Sequential replacements in a three-helix minibinder against a DsrE family protein

The target was a DsrE family protein from Campylobacterales, of which the sequence shown may be a single domain.

Target sequence: MKKENLLIVISTDNVDSIMKFPLLYGGVSIPRGYWKRVHIMFWGASIEVAKNNIKVQEKVQLMQKDGVEFSSCIVCAQEYNTVEVFENIGISCNHTGELLNEALQNDTVWATLTV

Starting binder sequence: GMSYKELLKLVAKNPEMAKAFKMAKEIVEKRVKKEGGSDEELEKALEEAIVDVVEDHIDQALL

Predicted complex (target, then binder):
Amino acid sequence: MKKENLLIVISTDNVDSIMKFPLLYGGVSIPRGYWKRVHIMFWGASIEVAKNNIKVQEKVQLMQKDGVEFSSCIVCAQEYNTVEVFENIGISCNHTGELLNEALQNDTVWATLTV
Amino acid sequence: GMSYKELLKLVAKNPEMAKAFKMAKEIVEKRVKKEGGSDEELEKALEEAIVDVVEDHIDQALL
């Protein structure tokens, strides 16, 4: 049985790496039918980039129109003072460890990438 | 490079790019207006957005 869900965890602060792989591959994944569900998490240092980089924010909003989901660890987002910015652009701030653990432990349904 | 007018013609010929730019235009217009931006600032932001759409389309071909 083929995996249907993709989780991408972004922890790098390198803007080019964020744009040219997770947001590029994640961005084509639903329109091309590669994955039925795509969830992208901003974790660690990537949260500061997503808070401050308008091109990242605009790409996130474009991908959401295709059904890609975005979240961020609420503890990290609070430490970076990003919760309001993220919620305004549709990045859900929550306890993302639960979904991360679900995806890692259920590898018959989820494929997981880290960047 | 191509002018904004030339990029509009290019994008209009490709349904995927046309859809992407329509969505990008909506996002940019809302942001610039929320920030209180001038017509000139909106024009510059749209010029950047259409380039981004075209470049992203080209990058997608590498996948």

The structures described here were computed, and each stated effect on binding is likewise a calculated interface prediction, not a laboratory result.

The first variant, K34R/D52S, combined a replacement on helix 2 of the binder with one on helix 3. It was predicted to be a better binder than the starting design, and both replacements were carried forward. Binder D52 had formed a salt bridge with target K55 but also lay near the like-charged target E58; S52 made only slight contact with K55. Binder E55, one turn further along helix 3, now formed a salt bridge with K55 instead. At position 34, lysine and arginine alike only grazed target N88. Relief of the repulsion between D52 and E58 may have contributed, although the two replacements were not tested separately.

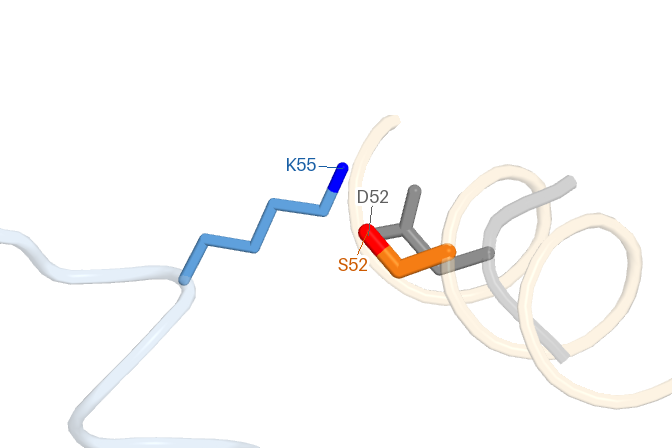
Close-up of D52S, with the old binder side chain in gray, the new one in orange and target residue K55 in blue. Throughout, dashed lines are the polar contacts of just the one model drawn; only those that persist from model to model count as bonds in the text.

The next variant carried Q60D, near the end of helix 3 of the binder. Predicted binding affinity following this replacement was lower than that of the incumbent, so Q60 was retained. In the incumbent, Q60 lay against target L24 and V28, while its backbone hydrogen-bonded to target R32. D60 kept the backbone hydrogen bond and the contact with V28 but lost the one with L24. A shorter, charged side chain is probably less suited than glutamine to a surface formed by leucine and valine.

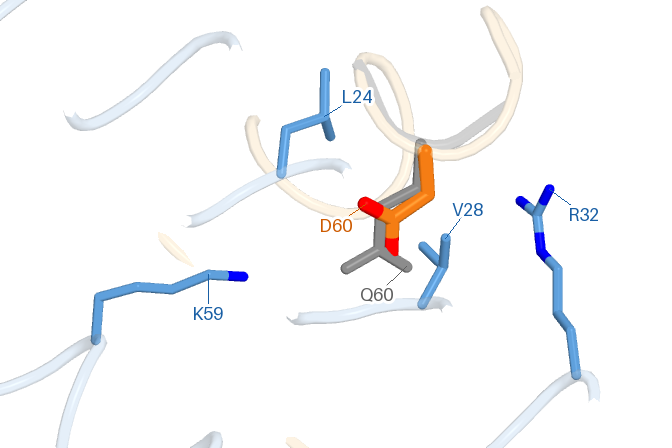
Close-up of Q60D on the binder, with target residues L24, V28, R32 and K59.

R31F/A49S joined a replacement on helix 2 to one on helix 3. The predicted bond with the target was weaker than in the incumbent, and neither replacement was kept. Binder R31 had rested on target I54 and formed a salt bridge with target E58. F31 still covered I54 and also reached target Q57, but it could not pair with the glutamate. S49 gained a hydrogen bond to E58, where A49 had made only marginal contact. Elsewhere, binder I27 lost its contact with target K65, and binder E55 its salt bridge with target K55. The loss of the charge pair at position 31 is a plausible cause, but the paired design does not isolate it.

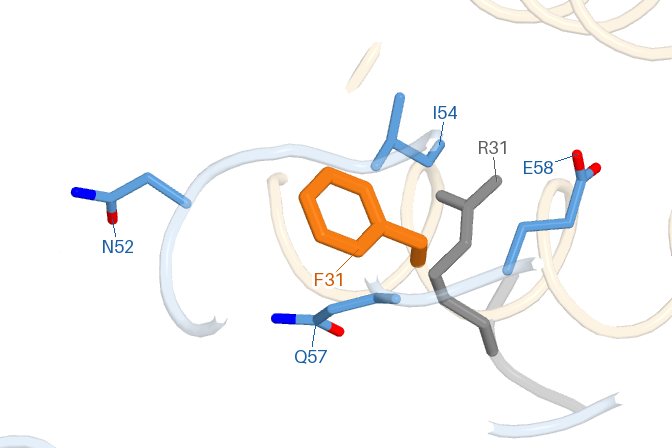
Close-up of R31F on the binder, with target residues N52, I54, Q57 and E58.

E55D shortened an acidic side chain on helix 3 of the binder. Carrying it, the binder was predicted to bind about as well as the incumbent, which was left unchanged. E55 had formed a salt bridge with target K55, whereas D55 made no lasting contact with the target. The acidic charge was retained, but the shorter side chain no longer held the lysine. Since the predicted affinity barely moved, this salt bridge probably contributed little to the modelled interface.

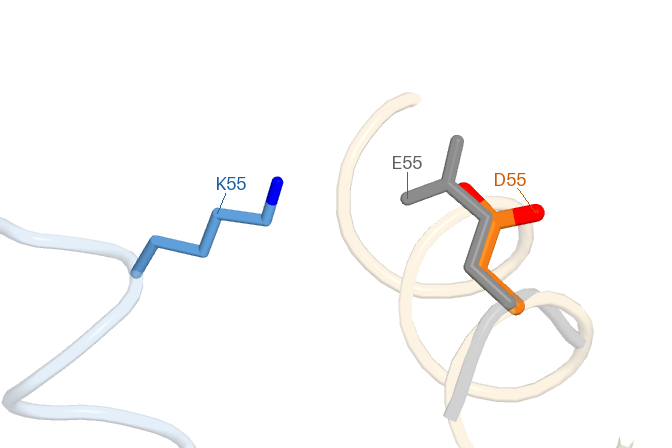
Close-up of E55D on the binder, with target residue K55.

R31Q returned to position 31 on helix 2, this time as a single replacement. The variant was predicted to be a far worse binder than the incumbent, and R31 stayed. The arginine had combined contact with target I54 and a salt bridge with target E58. The model did not place Q31 reliably, so no contacts can be assigned to the new side chain. Glutamine is polar but uncharged and cannot form a salt bridge with E58, which probably accounts for at least part of the large predicted loss. Here the effect belongs to position 31 alone.

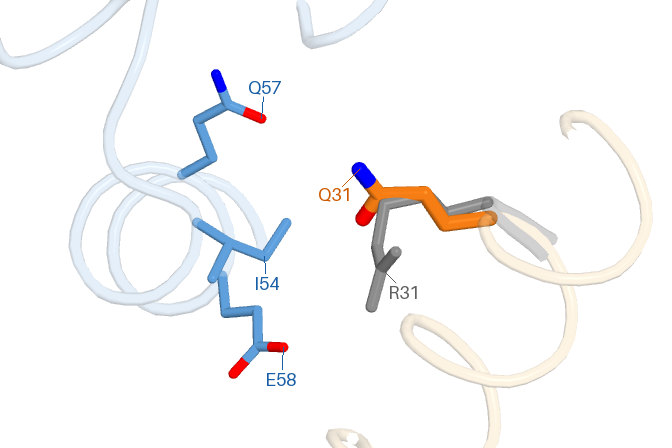
Close-up of R31Q on the binder, with target residues I54, Q57 and E58.

M23D/A24L altered two neighboring residues on helix 2 of the binder. Predicted binding affinity was higher than for the incumbent, and both replacements were adopted. M23 had lain against target L62 and K65; D23 kept only the contact with K65. A24 had touched L62 alone, while the larger L24 covered both L62 and target E58. The result is consistent with an acidic residue being favorable beside a lysine and a larger nonpolar one beside a leucine. Because the two changes were made together, their separate contributions remain unknown.

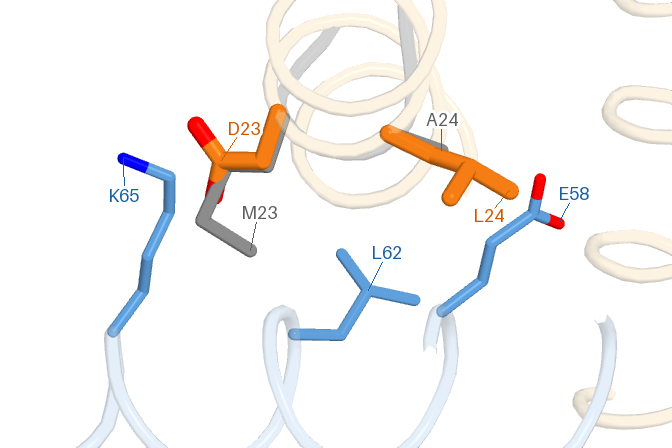
Close-up of M23D and A24L on the binder, with target residues E58, L62 and K65.

In L24N/R31L, both replacements fell on helix 2, one of them at the newly introduced leucine. The predicted bond with the target was far weaker than in the incumbent, and neither replacement was retained. L24 had contacted target E58 and L62; N24 kept only L62. R31 had paired with E58 and covered target I54; L31 kept only the contact with I54. The variant therefore exchanged a nonpolar side chain for a polar one beside a leucine, and removed a positive charge opposite a glutamate. Either change could plausibly be harmful, and the variant does not divide the loss between them.

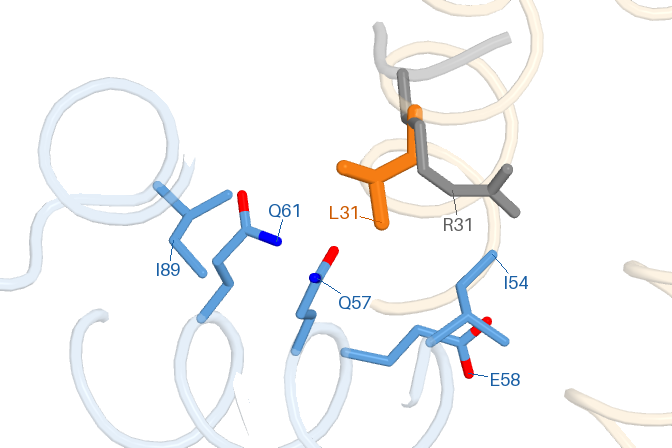
Close-up of R31L on the binder, with target residues I54, Q57, E58, Q61 and I89.

D59Y placed an aromatic residue on helix 3 of the binder. Carrying it, the binder was predicted to bind worse than the incumbent, and D59 was kept. The aspartate had formed a salt bridge with target K20 and also lain against target L24. Y59 still touched both residues, but without a negative charge it could only rest against the lysine. Since this was the only replacement, the result suggests that charge pairing with K20 was worth more to the prediction than the additional aromatic surface.

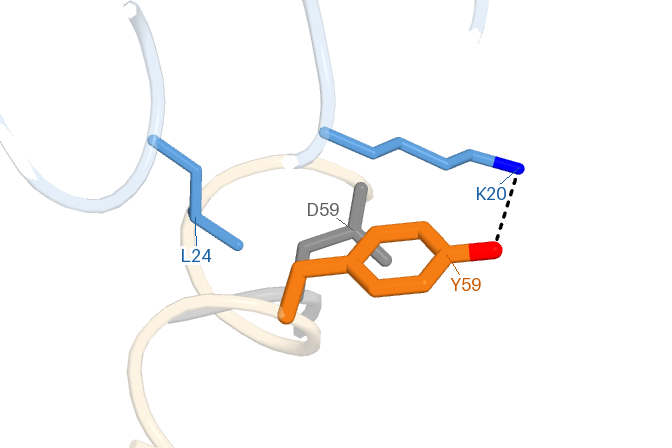
Close-up of D59Y on the binder, with target residues K20 and L24.

I27V/D56N combined a slightly smaller nonpolar residue on helix 2 with the neutral counterpart of an aspartate on helix 3. The variant was predicted to be a far worse binder than the incumbent, which therefore stood. I27 had lain across target Q61, L62 and K65, and D56 had formed a salt bridge with target K59. Neither new side chain was placed reliably in the model, so the contacts do not explain the size of the effect. Less nonpolar coverage and a lost charge pair are both possible contributors.

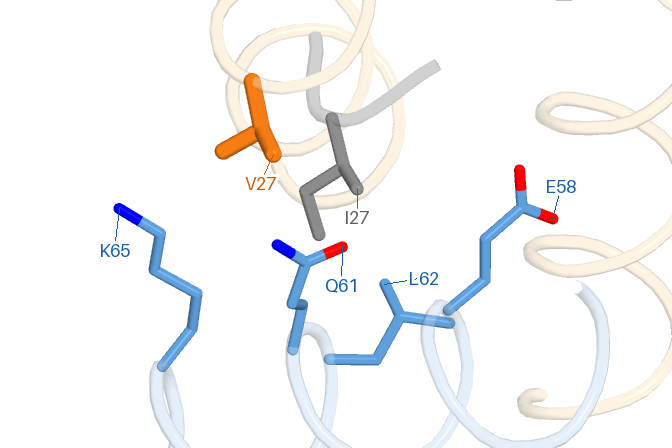
Close-up of I27V on the binder, with target residues E58, Q61, L62 and K65.

L63I exchanged one nonpolar residue for another of the same size at the C-terminal end of the binder, in the loop after helix 3. Predicted binding affinity following the replacement was higher, and I63 entered the incumbent. L63 had rested on target L24 and V28. I63 kept L24 and gave up V28, but its backbone gained a hydrogen bond to target R32. That added bond is the likeliest explanation visible in the model, since the nonpolar contact became smaller rather than larger.

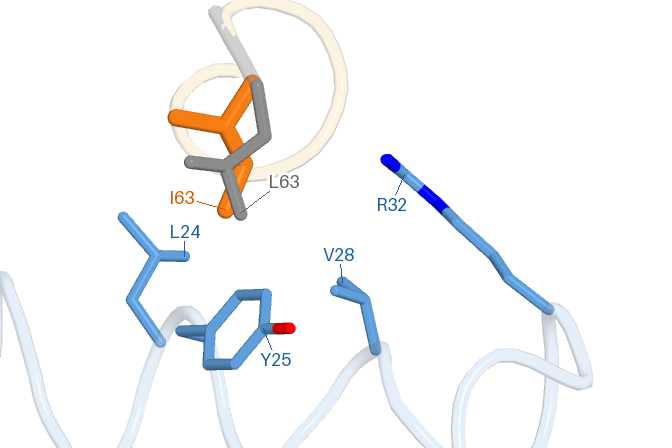
Close-up of L63I on the binder, with target residues L24, Y25, V28 and R32.

K19L/E26L substituted leucine for two charged residues on helix 2 of the binder. The predicted bond with the target was about as strong as in the incumbent, and neither replacement was taken up. K19 had made slight contact with target D66, and E26 with target K65; neither leucine made any lasting contact. Binder I27 also lost its contact with K65. The original charged side chains had touched the target so lightly that their removal probably cost little.

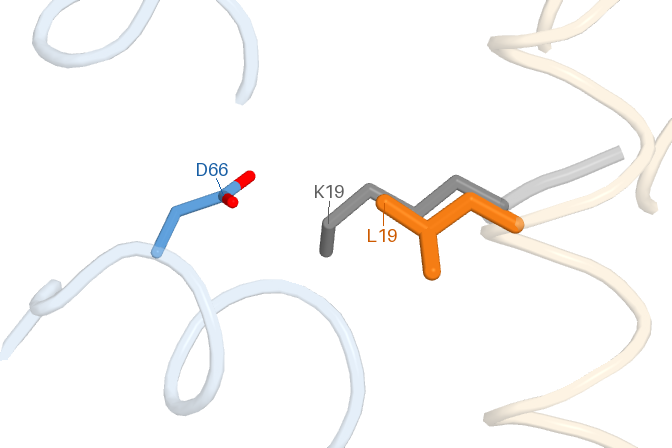
Close-up of K19L on the binder, with target residue D66.

S52L/D56G changed two positions one turn apart on helix 3 of the binder. Carrying both, the binder was predicted to bind much like the incumbent, and the replacements were not carried forward. S52 had made only slight contact with target K55. L52 reached more widely, though still lightly, touching target M19, K55, E58 and K59. D56 had formed a salt bridge with K59, which glycine, having no side chain, could not replace. Binder I27 also lost its contact with target K65. The salt bridge may matter little, or the contacts of L52 may have offset its loss; the pair does not distinguish these possibilities.

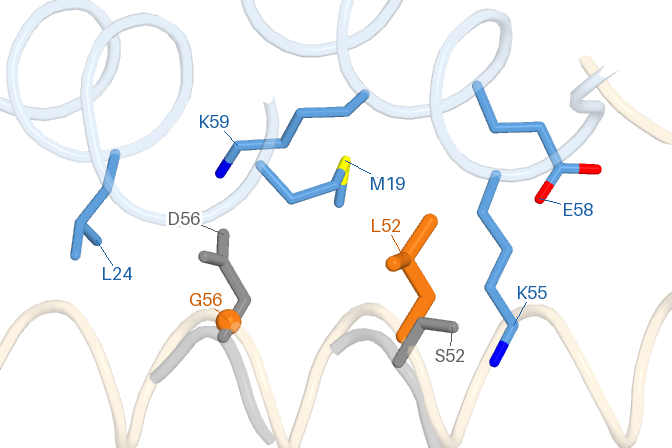
Close-up of S52L and D56G on the binder, with target residues M19, L24, K55, E58 and K59.

A20L/L24F enlarged two nonpolar side chains on helix 2 of the binder. The variant was predicted to be a far worse binder than the incumbent, and A20 and L24 were retained. A20 had only brushed target L62, whereas L20 rested firmly on it. L24 had lain against target E58, and F24 touched both E58 and L62. Binder I27 also came into contact with E58. The listed contacts thus increased while predicted affinity fell sharply, so they do not explain the result. Crowding by the added bulk is one possibility.

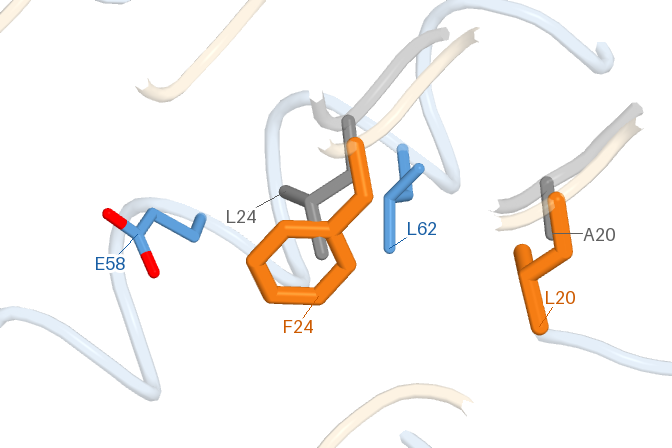
Close-up of L24F and A20L on the binder, with target residues E58 and L62.

R31Y/R34K replaced two arginines on helix 2 of the binder. Predicted binding affinity was lower than for the incumbent, and both arginines stayed. R31 had rested on target I54 and paired with target E58; Y31 kept only the contact with I54. R34 had by this stage settled against target N88, and K34 made no lasting contact. The loss of the salt bridge with E58 offers a plausible reason, as tyrosine carries no positive charge, but the change at position 34 may also have contributed.

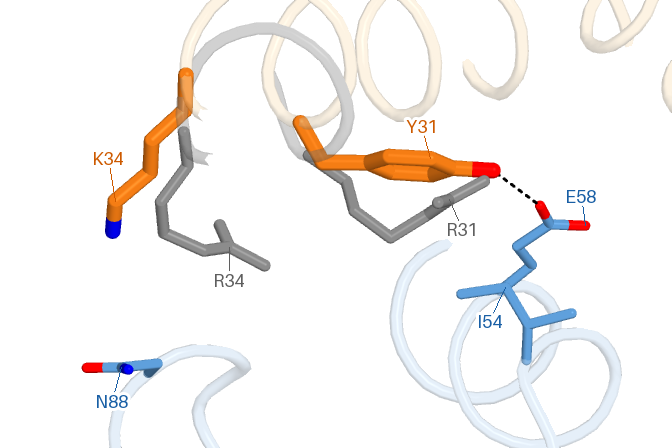
Close-up of R31Y and R34K on the binder, with target residues I54, E58 and N88.

D56N/D59Q neutralized two aspartates on helix 3 of the binder. The predicted bond with the target was weaker than in the incumbent, which was left as it stood. D56 had formed a salt bridge with target K59, and N56 replaced it with a hydrogen bond to the same lysine. D59 had paired with target K20 and lain against target L24; Q59 lost K20 and only grazed L24. Binder I27 also lost its contact with target K65. Removing two negative charges that faced lysines probably weakened the electrostatic match, although the share of each position is unresolved.

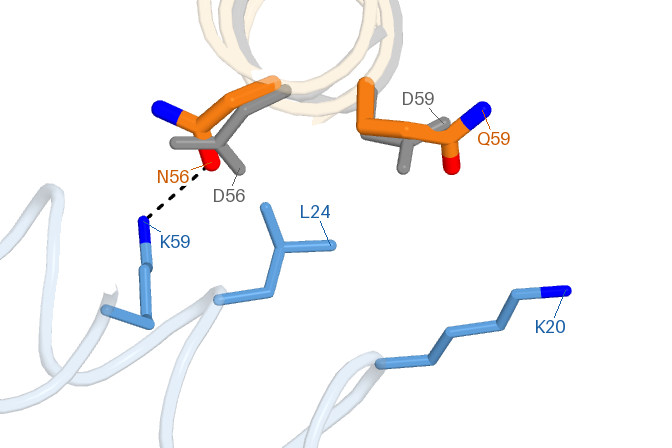
Close-up of D59Q and D56N on the binder, with target residues K20, L24 and K59.

V28F/D56S paired a large aromatic replacement on helix 2 with a small polar one on helix 3. Carrying both, the binder was predicted to bind far worse than the incumbent, and neither was accepted. V28 had made slight contact with target E58, while F28 lay fully against it. S56 hydrogen-bonded to target K59, where D56 had formed a salt bridge. In addition, binder D23 now lay near target D66, which has the same charge. A bulky aromatic side chain against a glutamate, the lost salt bridge and this new repulsion are all candidates, and none is isolated.

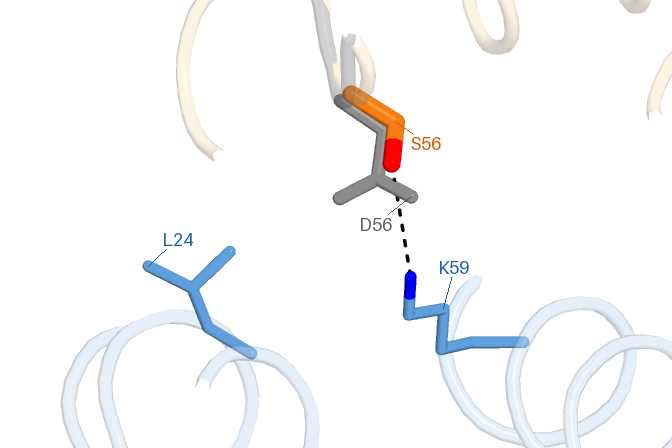
Close-up of D56S on the binder, with target residues L24 and K59.

A20H/Q60F introduced a ring at one position on helix 2 and another on helix 3 of the binder. The variant was predicted to be a far worse binder than the incumbent, and A20 and Q60 remained. H20 hydrogen-bonded to target D66, where A20 had only brushed target L62. F60 rested on target L24, V28 and R32, but the backbone hydrogen bond from position 60 to R32 was gone, as was the one from binder I63. Binder L24 lost its contact with target E58, and binder D23 lay close to the like-charged D66. The loss of both backbone hydrogen bonds may explain much of the decline, but the two replacements cannot be separated.

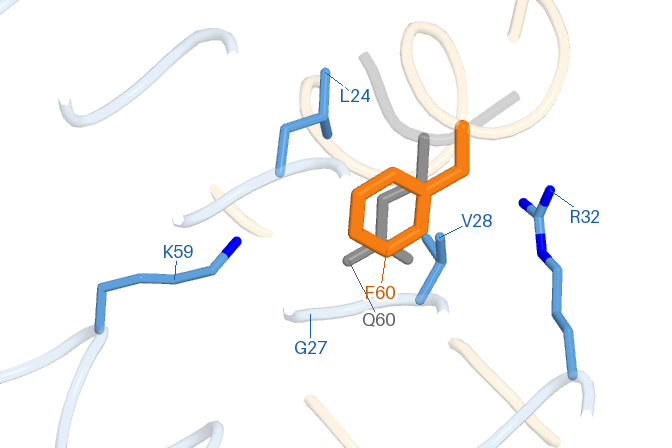
Close-up of Q60F on the binder, with target residues L24, G27, V28, R32 and K59.

I27M/R34K altered two contact residues on helix 2 of the binder. Predicted binding affinity was lower than for the incumbent, so I27 and R34 were kept. I27 had covered target Q61, L62 and K65; M27 kept Q61 and L62 but lost K65. R34 had lain against target N88, whereas K34 had no lasting contact. The missing K65 contact is unlikely to be sufficient cause, since I27 had also lost it in K19L/E26L and S52L/D56G with little predicted effect. The loss at N88 may have contributed.

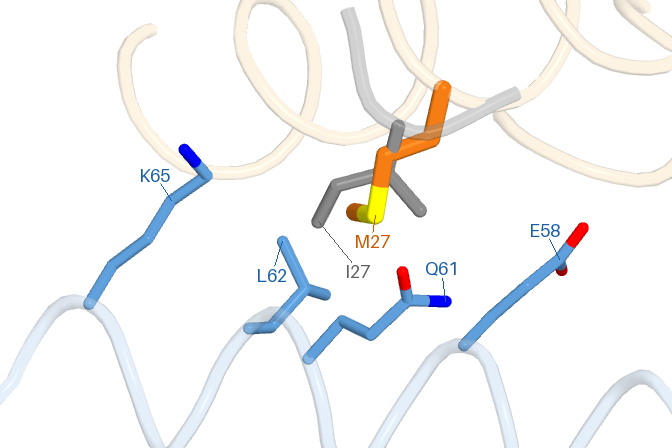
Close-up of I27M on the binder, with target residues E58, Q61, L62 and K65.

The best design overall was therefore the incumbent that arose with L63I. It differed from the starting design by K34R, D52S, M23D, A24L and L63I, and was predicted to bind far better.

Final binder sequence: GMSYKELLKLVAKNPEMAKAFKDLKEIVEKRVKREGGSDEELEKALEEAIVSVVEDHIDQALI

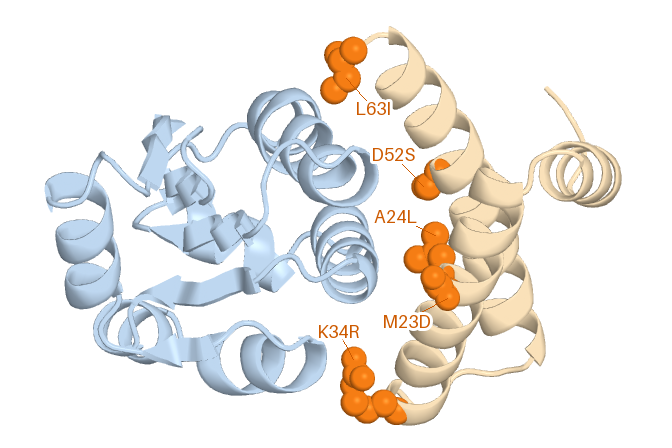
The whole final complex, with the target in pale blue, the binder in pale orange and the side chains that differ from the starting design as orange spheres.

Taken together, the predictions favor a binder that matches the charges of this target surface while covering its nonpolar patches with side chains of moderate size. The clearest requirement is arginine at binder position 31, facing target E58 and I54. Glutamine alone was predicted to be far worse, and phenylalanine, leucine and tyrosine each appeared only in weakened variants. Aspartate at position 59 is favored opposite target K20, since tyrosine alone lowered predicted affinity and glutamine did so alongside D56N. Glutamine at position 60 suits target L24 and V28 better than aspartate, and the backbone hydrogen bonds from positions 60 and 63 to target R32 appear worth preserving.

On helix 2, isoleucine at position 27 and leucine at position 24 are favored near target L62, and arginine at position 34 near target N88, but the alternatives were tested only in combinations. Aspartate at position 23 was favorable beside target K65 when introduced with A24L, though it should be kept away from target D66. Large side chains at positions 20, 24 and 28 are best treated with caution, because they occurred only in weakened variants, again in combination. The salt bridge from D56 to target K59 remains ambiguous, as its loss was tolerated with S52L but accompanied weaker predicted binding in other pairs. Positions 19, 26 and 55 appear more permissive. More contact did not reliably bring higher predicted affinity, so a replacement here is better judged by the charge pairs and backbone hydrogen bonds it preserves than by the surface it adds.